Student: The target is a flavodoxin domain-containing protein from Actinomycetota.

Target sequence: MSLRILICFHSGEGQTAKVVDRMREVLEAAGCEVVVSQAGDDPSPEGFDGVIVGDSIHAGQHSRALKRWIARHGDALDASPVALFQVSLTSADSDEEHTAEAQQMVSRLLDATGLDPDLVAMFAGAIAFTRYGWLKRRMMAKIAAERTGGAEPDTSHDIEYTDWDEVEHFARDALAVFQHAG

Starting minibinder: MFRSFHELALAIFRAVKAAAAEALRRSDDDRERVEVDVTHDGDVYRVRFTARRDPKGNVRIRYLAIARRRRR

Predicted complex (target, then binder):
Amino acid sequence: MSLRILICFHSGEGQTAKVVDRMREVLEAAGCEVVVSQAGDDPSPEGFDGVIVGDSIHAGQHSRALKRWIARHGDALDASPVALFQVSLTSADSDEEHTAEAQQMVSRLLDATGLDPDLVAMFAGAIAFTRYGWLKRRMMAKIAAERTGGAEPDTSHDIEYTDWDEVEHFARDALAVFQHAG
Amino acid sequence: MFRSFHELALAIFRAVKAAAAEALRRSDDDRERVEVDVTHDGDVYRVRFTARRDPKGNVRIRYLAIARRRRR
Repeated sequence: MSLRILICFHSGEGQTAKVVDRMREVLEAAGCEVVVSQAGDDPSPEGFDGVIVGDSIHAGQHSRALKRWIARHGDALDASPVALFQVSLTSADSDEEHTAEAQQMVSRLLDATGLDPDLVAMFAGAIAFTRYGWLKRRMMAKIAAERTGGAEPDTSHDIEYTDWDEVEHFARDALAVFQHAG
Repeated sequence: MFRSFHELALAIFRAVKAAAAEALRRSDDDRERVEVDVTHDGDVYRVRFTARRDPKGNVRIRYLAIARRRRR
């Protein structure tokens, strides 16, 4: 008997979509039926055995689209097992301050929406230099340099901070949670 | 419930910091996957993360996952 799983997410620059694609691969390989939808498309979480909710952090905040989606579907999400993840640069190579900040972003989302997840993960994101115009590339190079102690990076390549083994492990953990919820 | 996530986050941060330092002290590698249990308000949370040592010797965290064991 296969589980039917919804992955509902928002992605600003594409890294969260890549994370979702990897999770889908893991879950489908495990025999699950997976439906992937962006929060702005307003999927219903009804009829699923579990729901994965994902967001990208922009300017220190969760997306408005995801927050609205969670609030709209609160009753169905309360009745479902839920795994939440966020993707941020704050979680890339974090010291104490950045780790606490990433946790506070989750706290603010839960307080604002009432979401009560069974599993939460905070993934490091990426800097997609190869997708930027010259101005944004220069701005993001300064941000990246601050995280590495001042040396400016080679902006001809993207910087990937995401640990893909942990993404796959999160997908398996979410499946385990969903299998035992019923 | 994650209603008091801020207080839980403080407890998790303390456990993560201690466990990261211990894991890296025991290892010849500059990177270790770590798992610890944290008890907060009668609930148990399983916390997983990657600890690494940067080139200056400082401890850094790259990933943090928190799983709650359900209580009614």

All structures and binding effects discussed here are computed predictions rather than measurements.

What does Tyr63→Arg do in the binder's third strand?

Tutor: It ranks far worse than the start. Tyr63 rests against the target's Ala121, Phe123 and Glu166, whereas with arginine the binder has no reliable predicted placement. A flexible, charged chain probably suits this partly nonpolar patch poorly, despite the nearby glutamate.

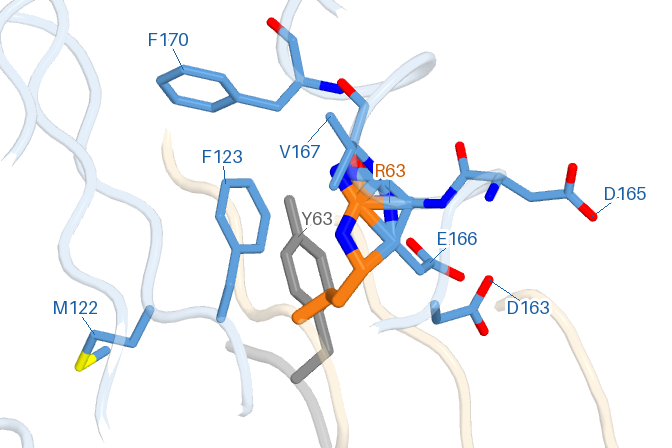
Tyr63→Arg is shown near the target's Met122, Phe123 and Glu166, with the old side chain gray, the new one orange and target residues blue. Only one of the repeated predictions is pictured each time, with dashes for its possible hydrogen bonds; the text counts only contacts that most of the models share.

Student: And the opposite charge, Tyr63→Asp?

Tutor: That also ranks far worse, again without a dependable pose. Aspartate gives up the ring and would bring negative charge near the target's Glu166. Together, the two designs suggest that this position dislikes either charge.

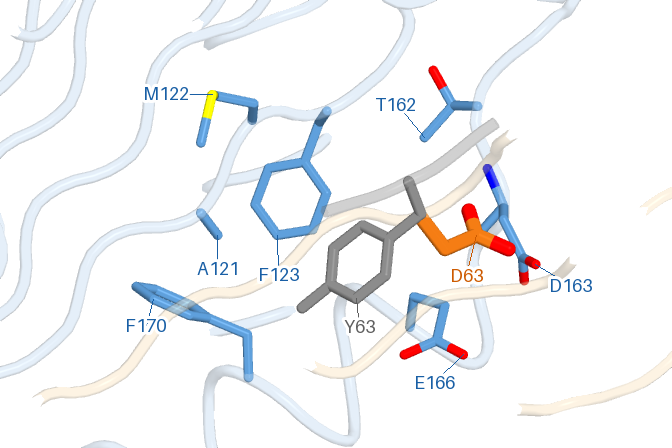
Tyr63→Asp, laid onto the earlier pose, appears with the target's Ala121, Phe123 and Glu166.

Student: How about Ile61→Val, earlier in that strand?

Tutor: It ranks better and becomes the running best. Ile61 makes a backbone hydrogen bond with the target's Ser94, while valine only grazes Thr99. The binder shifts, bringing its Phe5 onto the target's Met122 and its His6 onto Gln104, though its Glu35 approaches the like-charged Asp173. Any benefit seems to come from the new seating.

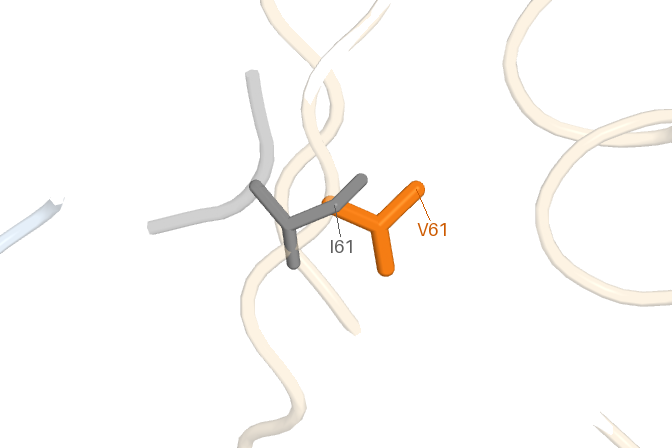
Ile61→Val is shown with the old binder laid onto the new pose and no target residue close enough to draw.

Student: With Val61 in place, what about Leu64→Asn?

Tutor: The design ranks far worse and has no convincing docked position. Leu64 hydrogen-bonds through its backbone to the target's Met122 and leans on Glu166. Asparagine is similar in size but polar and less inclined to form strands, which may unsettle that pairing.

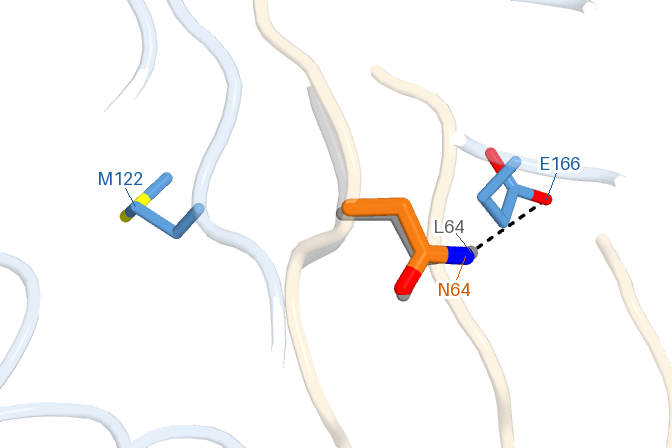
Leu64→Asn appears beside the target's Met122 and Glu166.

Student: What happens with Phe2→Gly, in the binder's opening loop?

Tutor: It ranks far worse. Phe2 covers the target's Pro117 and Val120 and makes a backbone hydrogen bond to Asp116; glycine merely brushes Asp111 and Asp116. The binder moves, and its Phe5 leaves Val120 and Met122 for Leu110. In this design, the ring may help hold the pose.

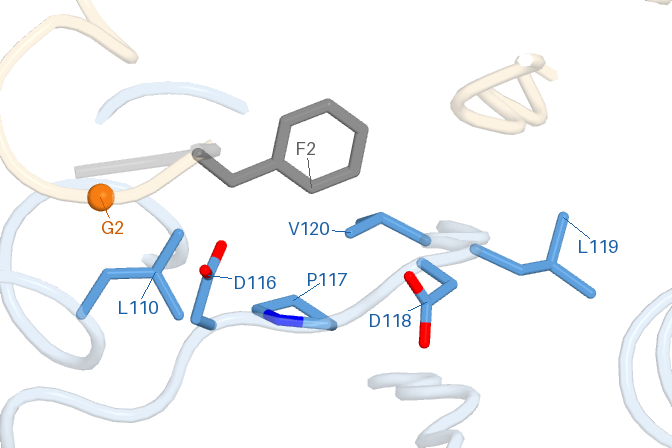
Phe2→Gly is shown with the target's Asp116, Pro117 and Val120.

Student: And Val36→Ile, in the binder's first strand?

Tutor: This ranks far worse too. Neither residue steadily touches the target, so local contacts don't explain it. The pose shifts, breaking contacts such as the binder's Ala67 with the target's Leu119. Perhaps the added bulk disturbs the binder's own packing.

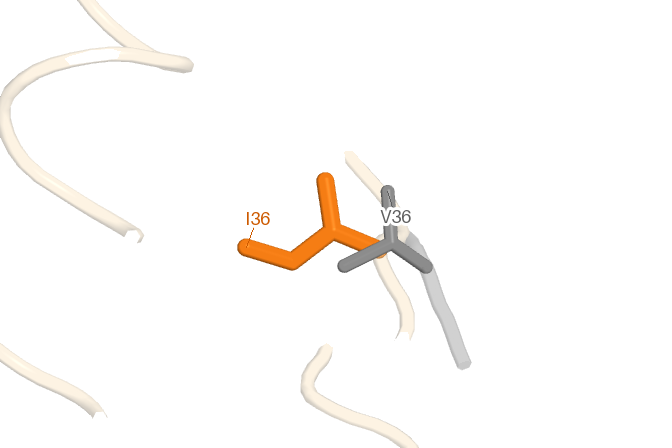
Val36→Ile is shown with no target residue near enough to draw.

Student: What does Leu64→Ala give?

Tutor: A design that ranks far worse, with no trustworthy pose. Alanine can still make backbone bonds, so the leucine side chain apparently helps support the pairing with the target's Met122.

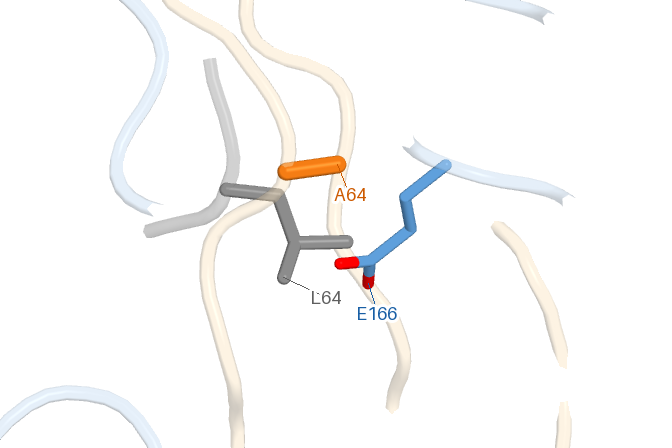
Leu64→Ala appears next to the target's Glu166.

Student: And its isomer, with Leu64→Ile?

Tutor: Isoleucine ranks far worse than leucine. The backbone bond to the target's Met122 survives, but the Glu166 contact goes, and the binder's Phe5 slides off Val120 and Met122 as the pose shifts. Shape seems to matter here, since isoleucine branches closer to the backbone.

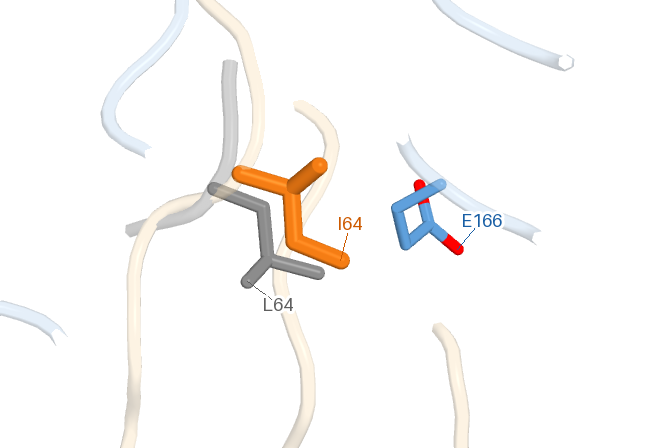
Leu64→Ile is drawn with the target's Glu166.

Student: How does Tyr63→Val fare?

Tutor: It ranks better, and Val63 joins Val61 in the running best. In the current pose, tyrosine lies against the target's Gln103; valine lightly touches Thr99, Gln103 and Met122. The binder's Lys17 gains a salt bridge with the target's Glu96, and its Phe5 trades Met122 for Leu110. A compact, uncharged residue that favors strands may let its neighbors settle.

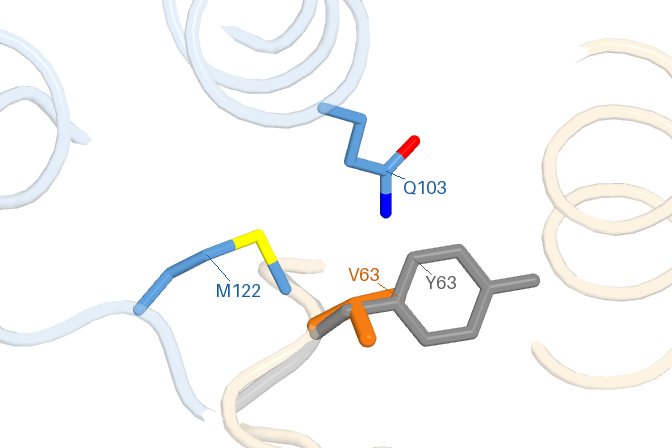
Tyr63→Val is shown by the target's Gln103 and Met122.

Student: What about Val63→Thr/Ile66→Leu, both in the third strand?

Tutor: The pair ranks far worse. Thr63 keeps the same light contacts, and Leu66 keeps the backbone bond to the target's Val120, so the contacts don't account for it. Either the added hydroxyl or the altered branching could be responsible.

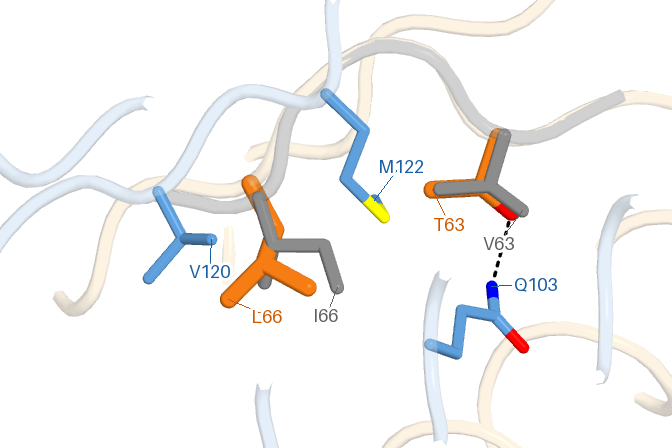
Val63→Thr/Ile66→Leu appears with the target's Gln103, Val120 and Met122.

Student: And Phe13→Leu, in the binder's first helix?

Tutor: It ranks about the same, so the running best stands. Phenylalanine meets the target's Thr99 and Gln103, and leucine retains only Thr99, while nearby contacts rearrange. An aromatic ring appears unnecessary here.

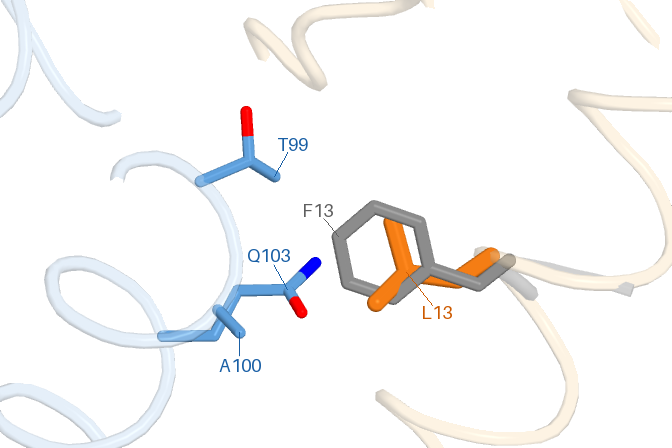
Phe13→Leu is shown near the target's Thr99, Ala100 and Gln103.

Student: What does His6→Ala do in the same helix?

Tutor: The ranking is essentially unchanged, and His6 stays. Both residues only skim the target's Ser107, so there is probably little to lose.

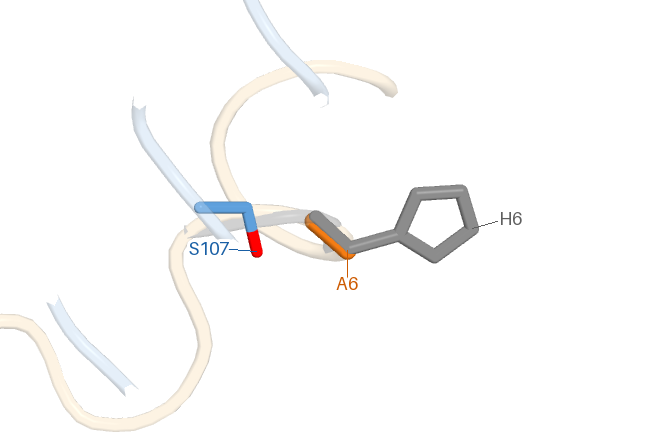
His6→Ala appears beside the target's Ser107.

Student: How about Leu64→Tyr?

Tutor: It ranks level with the running best, which keeps leucine. Tyrosine preserves both the backbone bond to the target's Met122 and the Glu166 contact, while the binder's Arg48 switches its salt bridge from Glu166 to Asp173. There seems to be room for a ring, but no advantage.

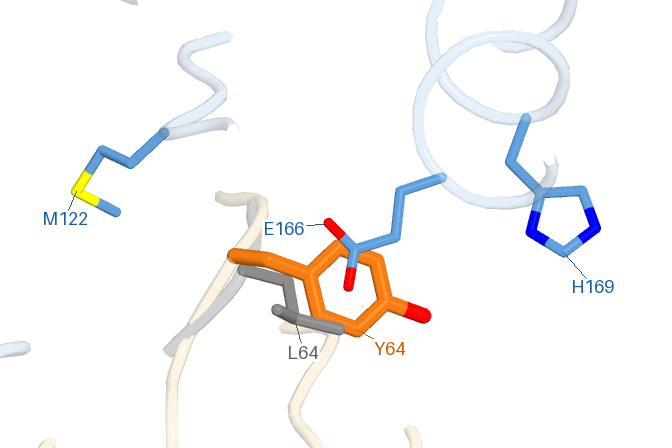
Leu64→Tyr is drawn with the target's Met122, Glu166 and His169.

Student: What does Phe2→Gly do now that Val63 is present?

Tutor: This time it ranks better, and Gly2 enters the running best. Here Phe2 has only glancing contact with the target's Leu110 and Asp116. Glycine brushes those and Leu115, and the binder's Met1 gains contact with Leu119. With the ring already off Pro117 and Val120, removing it plausibly costs little and frees the chain end.

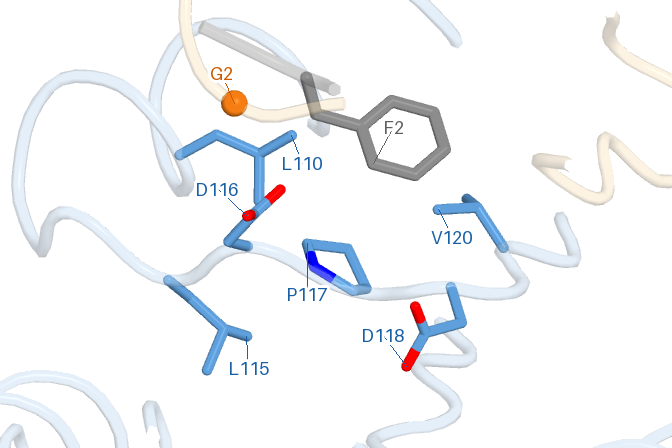
Phe2→Gly is shown among the target's Leu110, Leu115 and Asp116.

Student: And Leu64→Ala on this background?

Tutor: It ranks worse, though less severely than before. Alanine keeps the contacts with the target's Met122 and Glu166, but the binder's Val61 and Arg62 lose hydrogen bonds to Glu96 and Ser91. Despite new salt bridges elsewhere, the larger side chain still seems to steady the strand.

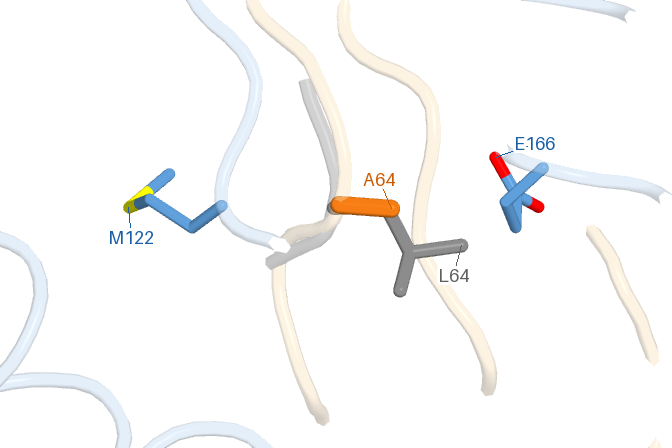
Leu64→Ala appears with the target's Met122 and Glu166.

Student: What comes of Ile66→Asp?

Tutor: The design ranks far worse, and its placement becomes uncertain. Ile66 pairs through its backbone with the target's Val120. Aspartate is a poor strand former and would put a charge beside nonpolar residues, and either could disrupt the pairing.

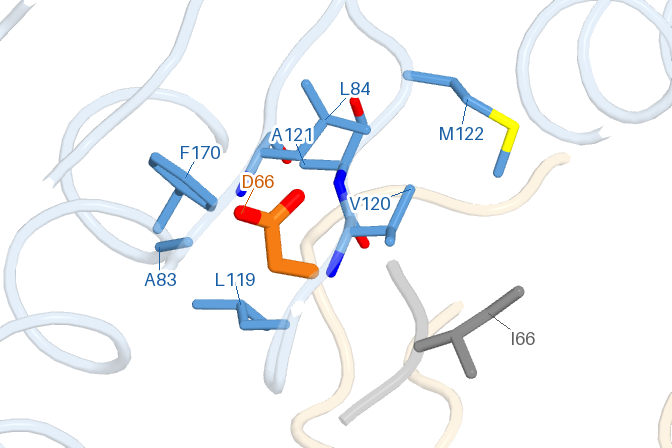
Ile66→Asp, laid onto the earlier pose, is shown with the target's Leu119, Val120 and Met122.

Student: And Phe5→Leu, in the first helix?

Tutor: Leucine ranks far worse. Phe5 spans Gln103, Val106, Ser107 and Leu110 on a target helix, while leucine reaches only Ser107. The broad ring appears to fill a surface that the smaller side chain cannot.

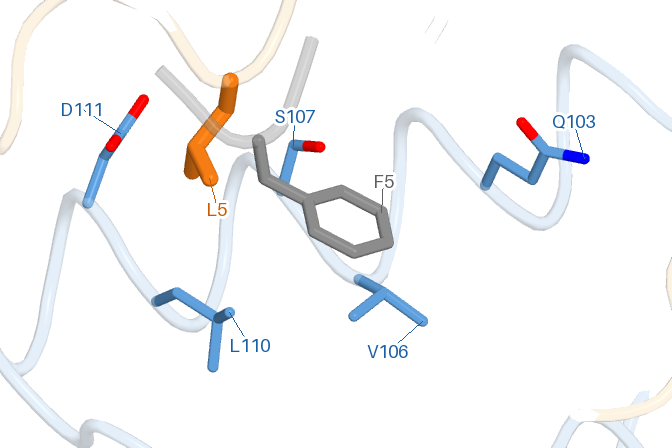
Phe5→Leu is drawn against the target's Gln103, Val106, Ser107 and Leu110.

Student: What about Phe13→Leu/Ala67→Leu?

Tutor: Together they rank better and become the running best. Position 13 moves from the target's Glu96 to Thr99 and Ala100. In the third strand, Ala67 hardly reaches the target's Asp118 and Leu119, whereas leucine settles against Leu119. That nonpolar contact is a plausible contributor, since Phe13→Leu alone was neutral earlier, but the background differed and Ala67→Leu is never tested alone.

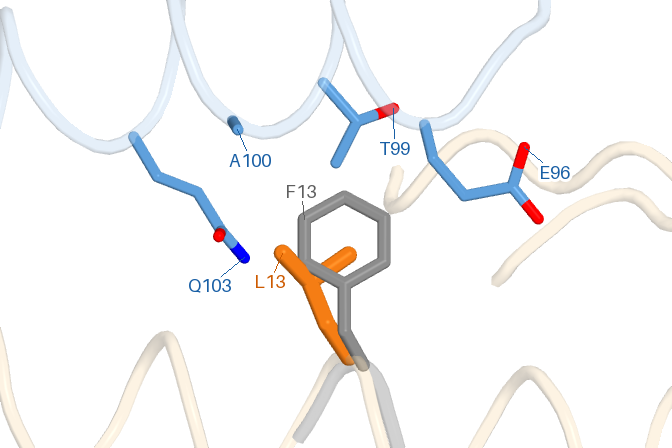
Phe13→Leu is shown with the target's Glu96, Thr99, Ala100 and Gln103.

Student: Which design is best overall?

Tutor: This last one, carrying Phe2→Gly/Phe13→Leu/Ile61→Val/Tyr63→Val/Ala67→Leu. It ranks far better than the start, and its interface is predicted with confidence.

Final sequence: MGRSFHELALAILRAVKAAAAEALRRSDDDRERVEVDVTHDGDVYRVRFTARRDPKGNVRVRVLAILRRRRR

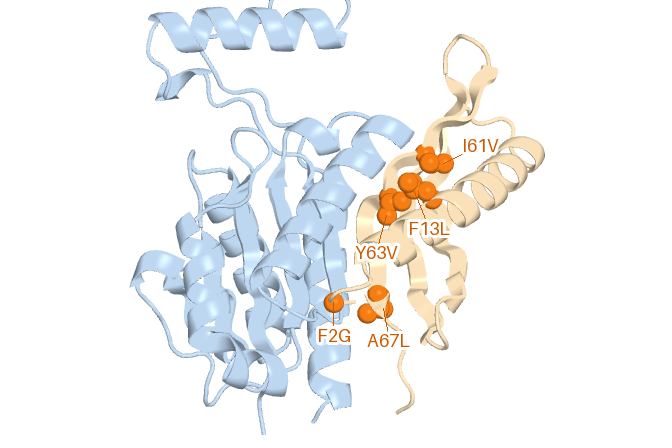
The final complex shows the target in pale blue and the binder in pale orange, with side chains that differ from the start as orange spheres.

Student: So what does this target want from a binder?

Tutor: The predictions favor a binder strand whose positions 64, 66 and 68 pair through the backbone with the target's Met122, Val120 and Asp118. Along it, they favor valine at 61 and 63, leucine or tyrosine at 64 and isoleucine at 66, with Leu67 against the target's Leu119 as a likely help.

On the binder's helix, they favor the ring of Phe5 over the target's Val106 and Leu110. Position 13 accepts leucine or phenylalanine, and position 6 tolerates alanine. Glycine at 2 is favored only once Val63 is present. Around the rim, the binder's Arg33, Arg48, Arg60 and Arg68 form predicted salt bridges with acidic target residues, though no mutation tests them.

The predictions argue against charge at binder position 63, aspartate at 66, alanine, asparagine or isoleucine at 64, and leucine at 5. Even mild substitutions, such as Val36→Ile or Val63→Thr/Ile66→Leu, can be costly, so each mutation needs judging in the design that will carry it.